The surface this nanobody covers is formed by two helices of the target, the loops that follow them and a nearby turn between strands. It mixes charged side chains with small and hydrophobic ones. The target is a putative enzyme related to lactoylglutathione lyase, from Geodermatophilaceae, and the sequence may be just one domain of it.

Target sequence: MTDVPKPFGMTLQVQVDDLERARRFFCLVLGRAPEFDPQGGDVLAWRVGDGETWLEVVGVTGPVRPLVTRVRFGIDDLNAARATVEAAGTPVSAATSLPGLARWADFTDPWGNQLGFYEVLDAG

Starting nanobody: QVQLQESGGGLVQPGGSLRLSCAASGDFTSSDIMGWYRQAPGHQRELVAVKASEGFENYTESVKGRFTISRDNARKMVYLQMNSLKPEDTAVYYCNALRFRRTKGENDYYDYWGQGTQVTVSS

In silico complex, binder last:
């Protein structure tokens, strides 16, 4: 047997306790409405980038189990991304730089999920 | 406690425009996330537009390019400019404020809703 699974994408799930509050928060933070938004559903999803990577926001009825492993979204303008999260009422860390390579900043969303943004510098 | 009151609804012809206003009173702060929802008869309430205290907003797909949310924090006002109205926009429109509050205990956030204003687009 020579065929093995070849992953083409990823999904990342975070839990929230209220999808409508999360819709507003993530619509602002990610700058668009969710691409997956079934009526009556308990999941919203945003496609991240041009490939098959998705953020899934899952509504739960019990205690939220926050994502404790940091996940960062790649973006073109870290300063703008930080400003959006702060405008949405969530504190954001100062930018950390690896000079010539990347910058990143982190936040904890209102449900306790450990998230953030990174920016690749000068890809020549 | 925040109280929200919508105004500016009414009857308009297709293609027309309306500007909805939402007046906030009480503990309203510039850090609240403001939004507009609408509900047509027999349908669930749906998000129309959302705006942070500064600089960023988003819209449901069916209203992009036609509706604009804005806010005036000094006057505690939020607006929805609705252009190129269609019969499908007929609904009760509700103003909403979402506040995140970080207190040890519970309730990391609060929602506040207005009572709604009717928009009717009749052919």
């Amino acid at each position: 047997m020579t065929d093995v699974p070849k992953p083409f994408g990823m999904t990342l799930q975070v839990q929230v306790d209220d999808l409508e509050r999360a819709r507003r928060f993530f619509c602002l933070v990610l700058g668009r409405a969710p691409e997956f938004d079934p009526q009556g559903g308990d999941v919203l999803a945003w496609r991240v980038g041009d490939g098959e990577t998705w953020l899934e926001v899952v509504g739960v009825t019990g205690p939220v189990r926050p994502l404790v492993t940091r996940v960062r979204f790649g973006i073109d303008d870290l300063n703008a991304a930080r400003a959006t999260v702060e405008a949405a009422g969530t504190p954001v860390s100062a930018a950390t730089s690896l000079p010539g390579l990347a910058r990143w900043a982190d936040f904890t969303d209102p449900w306790g999920n450990q998230l953030g943004f990174y920016e690749v510098l000068d890809a020549g | 406690q925040v109280q929200l009151q919508e105004s500016g609804g009414g009857l308009v012809q297709p293609g027309g425009s309306l500007r909805l206003s939402c007046a906030a009173s009480g503990d309203f702060t510039s850090s609240d996330i403001m939004g507009w929802y609408r509900q047509a008869p027999g349908h669930q309430r749906e998000l129309v537009a959302v705006k942070a205290s500064e600089g960023f907003e988003n819209y449901t797909e069916s209203v992009k390019g036609r509706f604009t949310i804005s806010r005036d924090n000094a006057r505690k006002m939020v607006y929805l400019q609705m252009n190129s109205l269609k019969p499908e926009d007929t609904a009760v429109y509700y103003c909403n404020a979402l506040r995140f509050r970080r207190t040890k205990g519970e309730n990391d956030y609060y929602d506040y809703w207005g009572q709604g204003t009717q928009v009717t687009v009749s052919s």

Residues are numbered sequentially along each chain, not by an antibody scheme. Every structure and binding outcome here is predicted, and none is measured. Each variant is built on the best design so far, called the template, and compared with it. Substitutions are always in the binder.

We begin with N58F in CDR2 and R102T in CDR3. The starting nanobody has no dependable placement on the target, so neither old residue has contacts to report. The variant's modelled interface is likely better than the template's. Phe58 lies against the target's Cys27, Gly31, Arg32 and Ala33, where a helix runs into a loop, while Thr102 only grazes the target's Gly89. A flat ring on that patch is a plausible anchor, although the two effects cannot be separated. Both substitutions are kept.

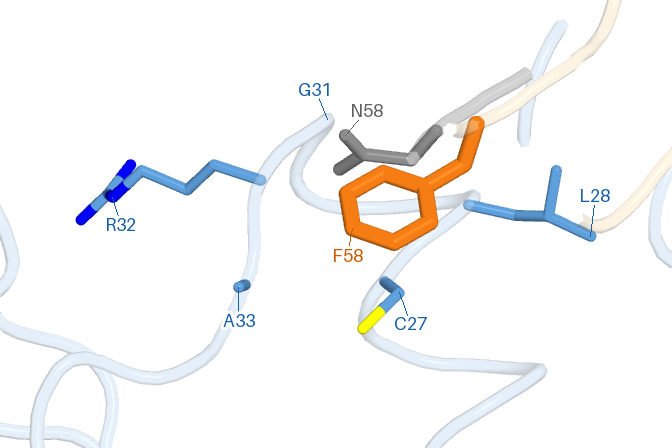
N58F beside target Cys27, Leu28, Gly31, Arg32 and Ala33, with the old side chain gray, the new one orange and the target's residues blue. Each close-up shows one of several predicted models, with close polar atoms joined by dashes; only those that persist from model to model count as bonds in the text.

F100Y adds a hydroxyl to a CDR3 ring that rests on the target's Phe25, Pro110 and Trp111. Relative to the template, it is predicted to bind far worse. The model no longer settles on a position for the binder. This hydrophobic site may have neither room nor a hydrogen-bonding partner for the hydroxyl, so Phe100 stays.

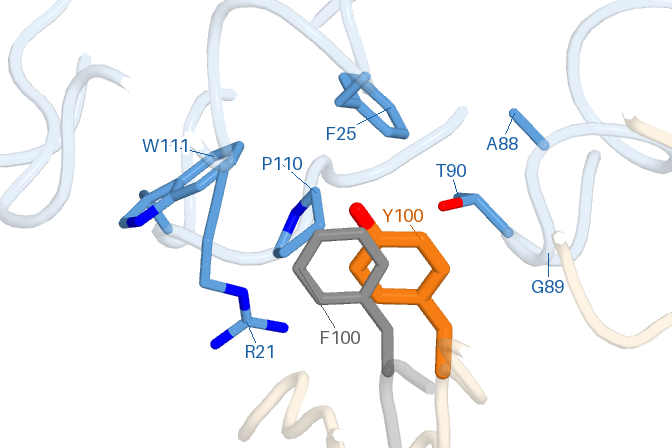
F100Y with target Arg21, Phe25, Pro110 and Trp111.

The next variant combines F58Y with N107S. Phe58 covers the patch from Cys27 to Ala33, and Asn107 in CDR3 hydrogen-bonds to the backbone of target Pro110 and Trp111 while leaning on Trp111. Once both are replaced, the binder is expected to grip far more loosely than the template. No reliable complex emerges. Serine may be too short to reach that backbone, or the tyrosine hydroxyl may fit poorly. Neither is kept.

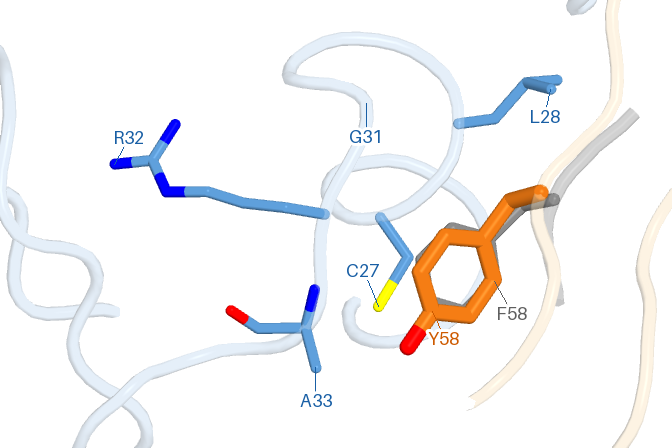
F58Y with target Cys27, Leu28, Gly31, Arg32 and Ala33.

F56V shrinks a CDR2 side chain that sits against Ala83, Thr84 and Ala87 on the target's other helix. This pushes predicted binding upward. Val56 still touches Thr84 and Ala87 but gives up Ala83, and the binder's framework Tyr37 loses its hydrogen bond to target Glu20. The contacts do not explain the gain, though a compact side chain may sit more easily against the helix. Val56 joins the template.

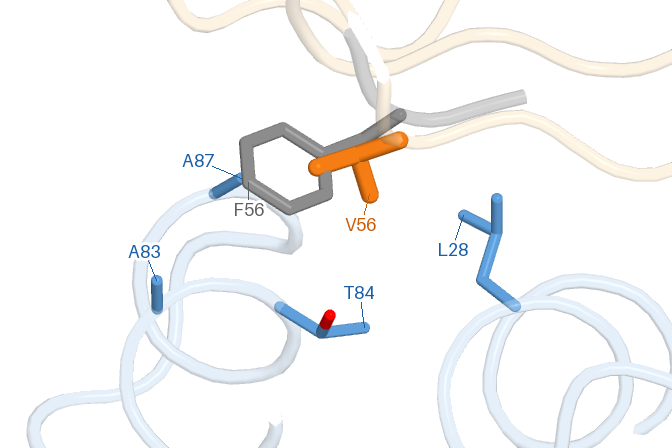
F56V with target Leu28, Ala83, Thr84 and Ala87.

V50I lengthens a CDR2 residue in contact with target Leu28. The variant is expected to bind on par with the template. Ile50 retains Leu28 and also reaches target Arg24, so there seems to be room for the extra carbon but little reward for it. The template keeps valine.

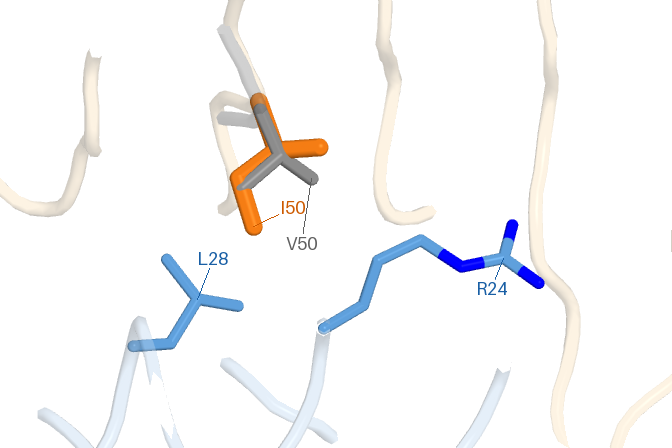
V50I with target Arg24 and Leu28.

Now V56F is paired with L98F. Val56 touches the target's Thr84 and Ala87, and Leu98 in CDR3 lies against its Arg21 and Arg24. The computed interface is likely worse than the template's. Phe56 regains Ala83, the bond from Tyr37 to Glu20 returns, and Phe98 meets the same arginines, but the binder's Ile33 loses target Leu28. The result agrees with the earlier preference for valine at 56, which leaves the effect of Phe98 uncertain. Both are dropped.

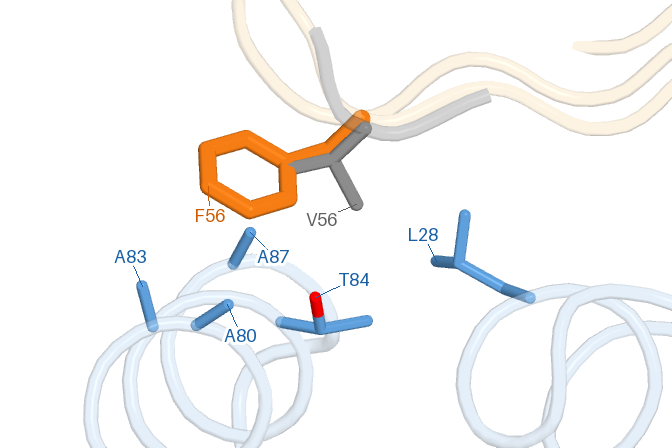
V56F with target Leu28, Ala80, Ala83, Thr84 and Ala87.

V50A, S53R and N96V arrive together. Val50 touches target Leu28, Ser53 in CDR2 brushes Ala87, and Asn96 in CDR3 hydrogen-bonds to Arg24. Compared with the template, this variant is predicted to bind far worse, and its placement becomes uncertain. Less cover for Leu28, a bulky charge near Ala87 and the removal of a polar partner for Arg24 could each contribute. The template is unchanged.

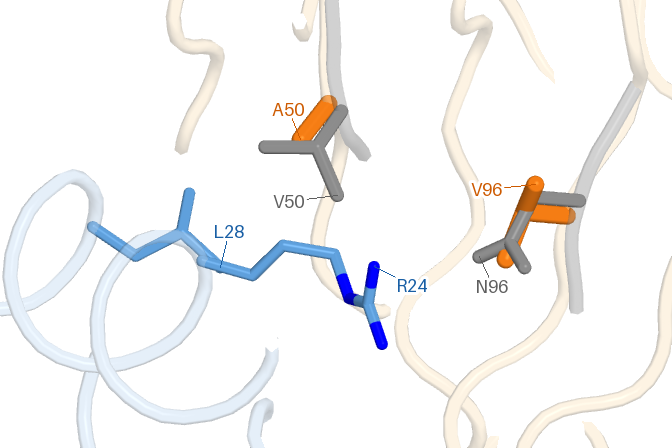
V50A and N96V with target Arg24 and Leu28.

A52P and S53T alter neighbors in CDR2, where Ala52 rests on target Ala87 and Ser53 just reaches it. With both in place, the modelled grip is much looser than the template's. No trustworthy arrangement is left to inspect. Proline restricts the backbone and may bend the loop away from the helix, but threonine's share is unknown. Neither carries forward.

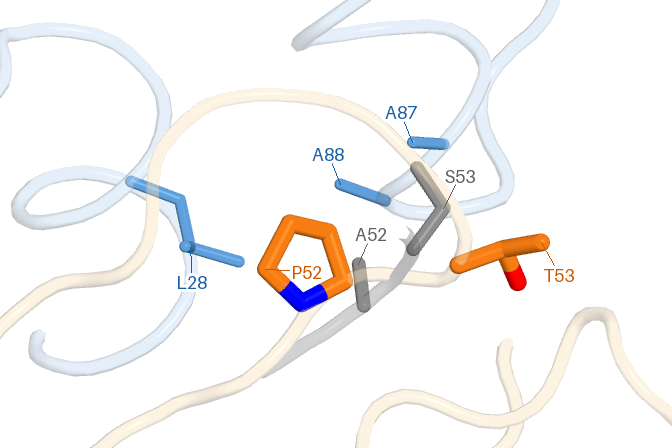
A52P and S53T with target Leu28, Ala87 and Ala88.

F58K puts a flexible, positive side chain in place of the ring covering target Cys27, Gly31, Arg32 and Ala33. It drives predicted binding sharply downward, and the binder finds no consistent position. Lysine offers no flat face and would bring its charge near Arg32, either of which could account for the loss. Phe58 remains.

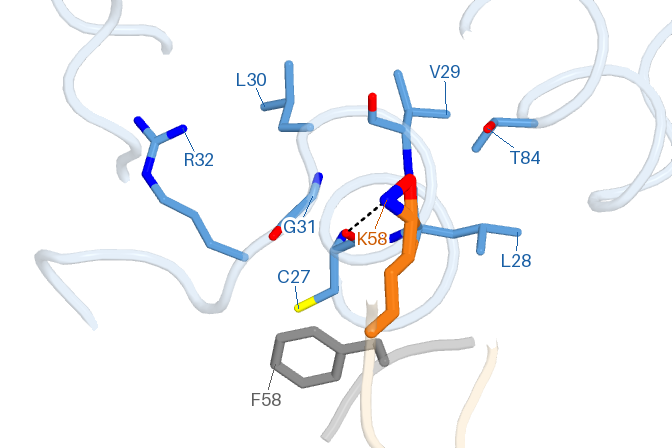
F58K with target Cys27, Leu28, Gly31 and Arg32.

F58Y is now tested alone, changing the same ring on the same patch. This variant is expected to bind more weakly than the template. Tyr58 keeps Cys27, Arg32 and Ala33 but loses Gly31. The hydroxyl may shift the ring or cost something to bury, and it could have contributed to the earlier result with N107S. Phenylalanine is retained.

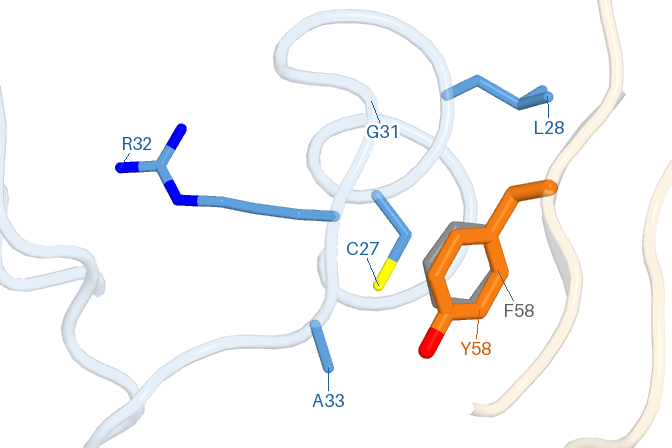
F58Y with target Cys27, Leu28, Gly31, Arg32 and Ala33.

K104P changes a CDR3 residue that has no lasting contact with the target. The variant's modelled interface is likely better than that of the template. Pro104 makes no lasting contact either, but in the framework Tyr37 now hydrogen-bonds to target Glu20, including its backbone, and Gln44 bonds to the backbone of target Gly40. The effect seems indirect: proline may stiffen CDR3, or losing a positive charge may help near an arginine-rich surface. Pro104 enters the template.

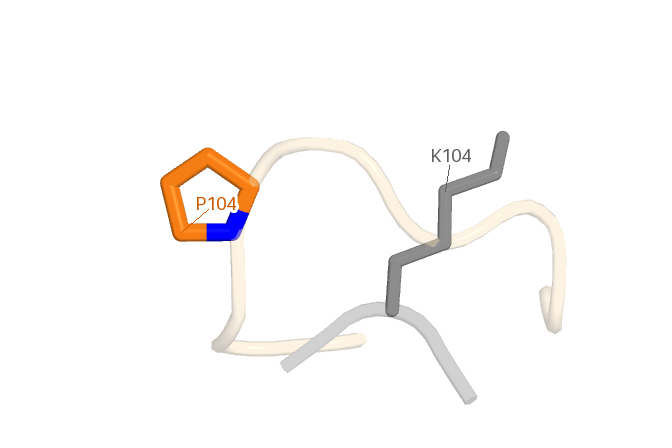
K104P, with the old binder laid onto the new pose and no target residue near enough to draw.

Next come V50L and L98D. In the current template, Val50 touches target Arg24 and Leu28, and Leu98 lies against Arg21 and Arg24. Relative to the template, this variant is predicted to bind better. Leu50 keeps the same partners, while Asp98 forms salt bridges with both arginines and the backbone of binder Arg99 hydrogen-bonds to Arg21. Tyr37 trades its bond to the Glu20 backbone for packing on that residue, Leu47 loses Arg24, and Phe58 loses Gly31. Matching the arginines' charge is the most natural explanation, though Leu50 may contribute. Both are adopted.

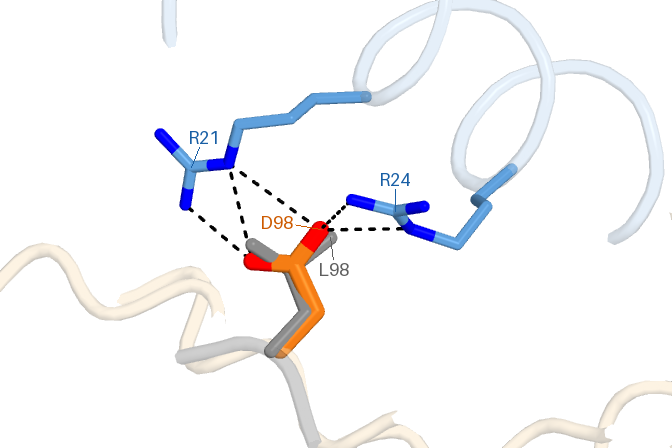
L98D with target Arg21 and Arg24.

F58W and N96Y enlarge two side chains. Phe58 now sits on target Cys27, Arg32 and Ala33, and Asn96 hydrogen-bonds to Arg24. Once these substitutions are made, the binder is predicted to hold on far more loosely than the template. Yet Trp58 adds Leu28 and Gly31, Tyr96 both bonds to and packs against Arg24, and binder Tyr109 gains a bond to target Asp18. Meanwhile Leu47 loses Arg23, Asp98 no longer packs against Arg24, and Arg99 loses its bond to Arg21. The larger rings may displace their neighbors, a reminder that added contact need not mean better fit. Both are discarded.

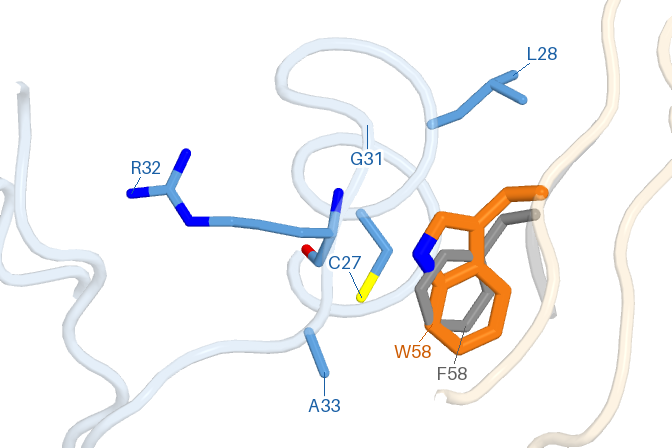
F58W with target Cys27, Leu28, Gly31, Arg32 and Ala33.

A52G removes the methyl group that rests on target Ala87. Predicted binding goes essentially nowhere. Gly52 only skims Leu28 and Ala87, but Ser53 gains a backbone-to-backbone hydrogen bond with Ala87, Val56 reaches Leu28, and Asn96 packs against Arg24. A closer approach of the loop may offset the lost methyl. The template keeps Ala52.

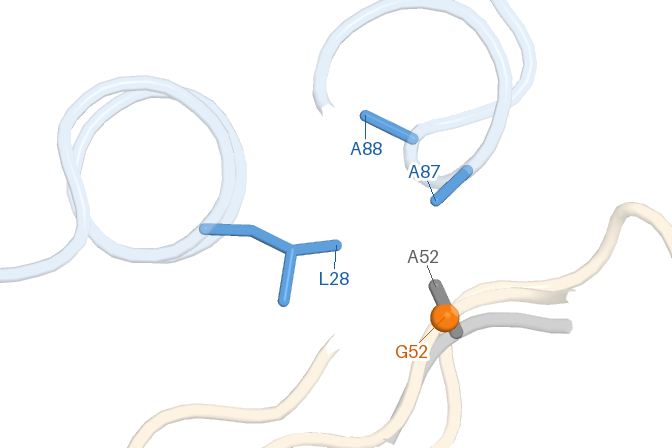
A52G with target Leu28, Ala87 and Ala88.

Another variant combines A52G with D32Y and S53V. Asp32 in CDR1 has no stable target contact, Ala52 rests on Ala87, and Ser53 brushes it. This variant is expected to bind more strongly than the template. Tyr32 also lacks a stable contact and Gly52 again skims Leu28 and Ala87, while Val53 both packs on Ala87 and makes the backbone hydrogen bond to it. Val56 reaches Leu28, Arg101 bonds to the backbone of target Pro110, and Thr102 meets target Pro91. Since A52G alone was neutral, the gain presumably needs Val53, Tyr32 or both, and valine's hydrophobic contact is the more direct candidate. All three are kept.

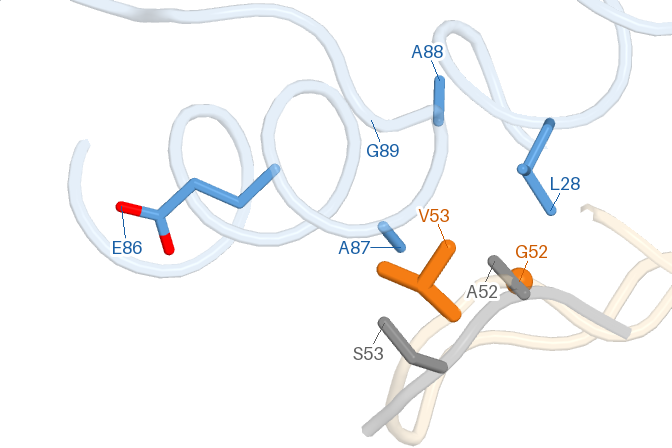
S53V and A52G with target Leu28, Glu86, Ala87, Ala88 and Gly89.

E57D, F58T and F100V each shorten a side chain. Glu57 in CDR2 grazes target Leu28, Phe58 covers Cys27, Arg32 and Ala33, and Phe100 contacts Arg21, Phe25, Pro110 and Trp111. The computed interface is likely far worse than the template's. Asp57 has no persistent contact, Thr58 keeps only Cys27 and Val100 only Pro110. Tyr37, Leu47 and Val56 also lose packing on Arg24, Cys27 and Leu28, respectively. Removing both rings probably leaves too much surface uncovered, though the loss cannot be apportioned. The template stands.

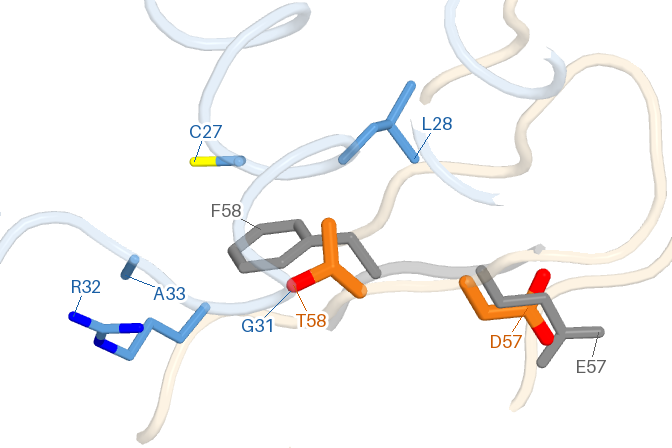
F58T and E57D with target Cys27, Leu28, Gly31, Arg32 and Ala33.

F58I comes with T102E, replacing the ring on target Cys27, Arg32 and Ala33 and the threonine on Pro91. Relative to the template, this variant is predicted to bind worse. Ile58 keeps Cys27 but swaps Arg32 and Ala33 for Leu28 and Gly31, while Glu102 stays on Pro91. Leu47 loses Cys27, Arg101 loses its bond to Pro110, and binder Asp108 loses a salt bridge to Arg21. A branched side chain may not span the patch as the ring does, or glutamate may disturb CDR3. Neither is kept.

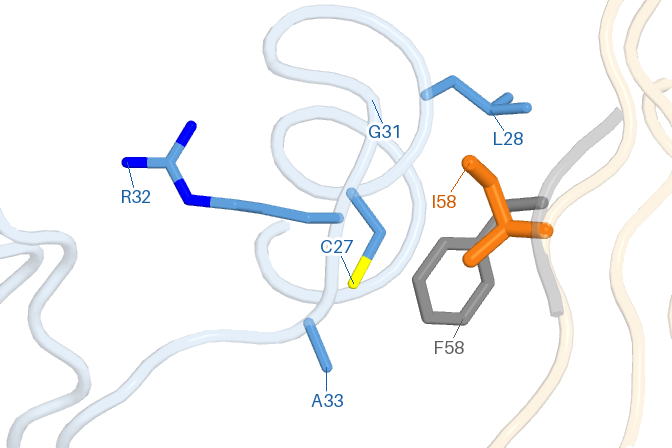
F58I with target Cys27, Leu28, Gly31, Arg32 and Ala33.

The best design overall is therefore the template carrying D32Y, V50L, A52G, S53V, F56V, N58F, L98D, R102T and K104P. It is predicted to bind far better than the starting nanobody, and its interface is modelled with confidence.

Final nanobody: QVQLQESGGGLVQPGGSLRLSCAASGDFTSSYIMGWYRQAPGHQRELVALKGVEGVEFYTESVKGRFTISRDNARKMVYLQMNSLKPEDTAVYYCNADRFRTTPGENDYYDYWGQGTQVTVSS

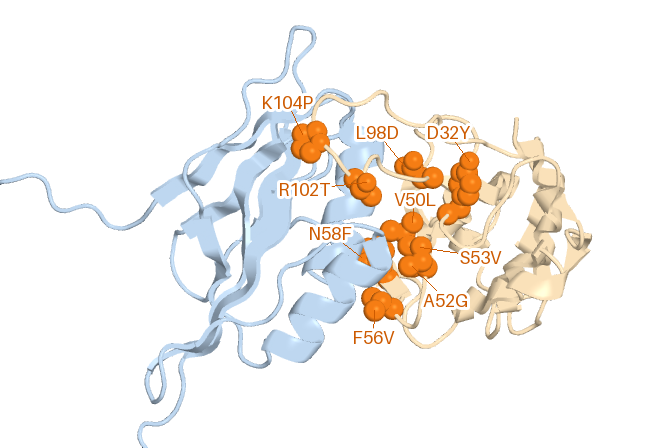
The whole final complex, with the target pale blue, the binder pale orange and the side chains that differ from the start as orange spheres.

For this target, the predictions favor a phenylalanine at binder position 58, across Cys27, Arg32 and Ala33, and another at 100, against Phe25, Pro110 and Trp111. Every variant that replaces either is predicted to bind worse, even when the change is only an added hydroxyl. The target's Arg21 and Arg24 appear to want acidic and polar partners, which the binder supplies through Asp98, Asp108, Asp111 and Asn96, with framework Tyr37 bonding to Glu20 and Arg24.

Around the target's Leu28 and Ala87, the models favor aliphatic side chains, namely Ile33, Leu50, Val53 and Val56, with glycine or alanine at 52. Proline suits position 104, which in the final model rests on target Thr108 and Gly112. The predictions argue against tyrosine at 58 or 100, lysine at 58 and phenylalanine at 56. With less certainty, because these were only tested in combination, they also discourage proline at 52, arginine at 53 and replacing Asn96 or Asn107.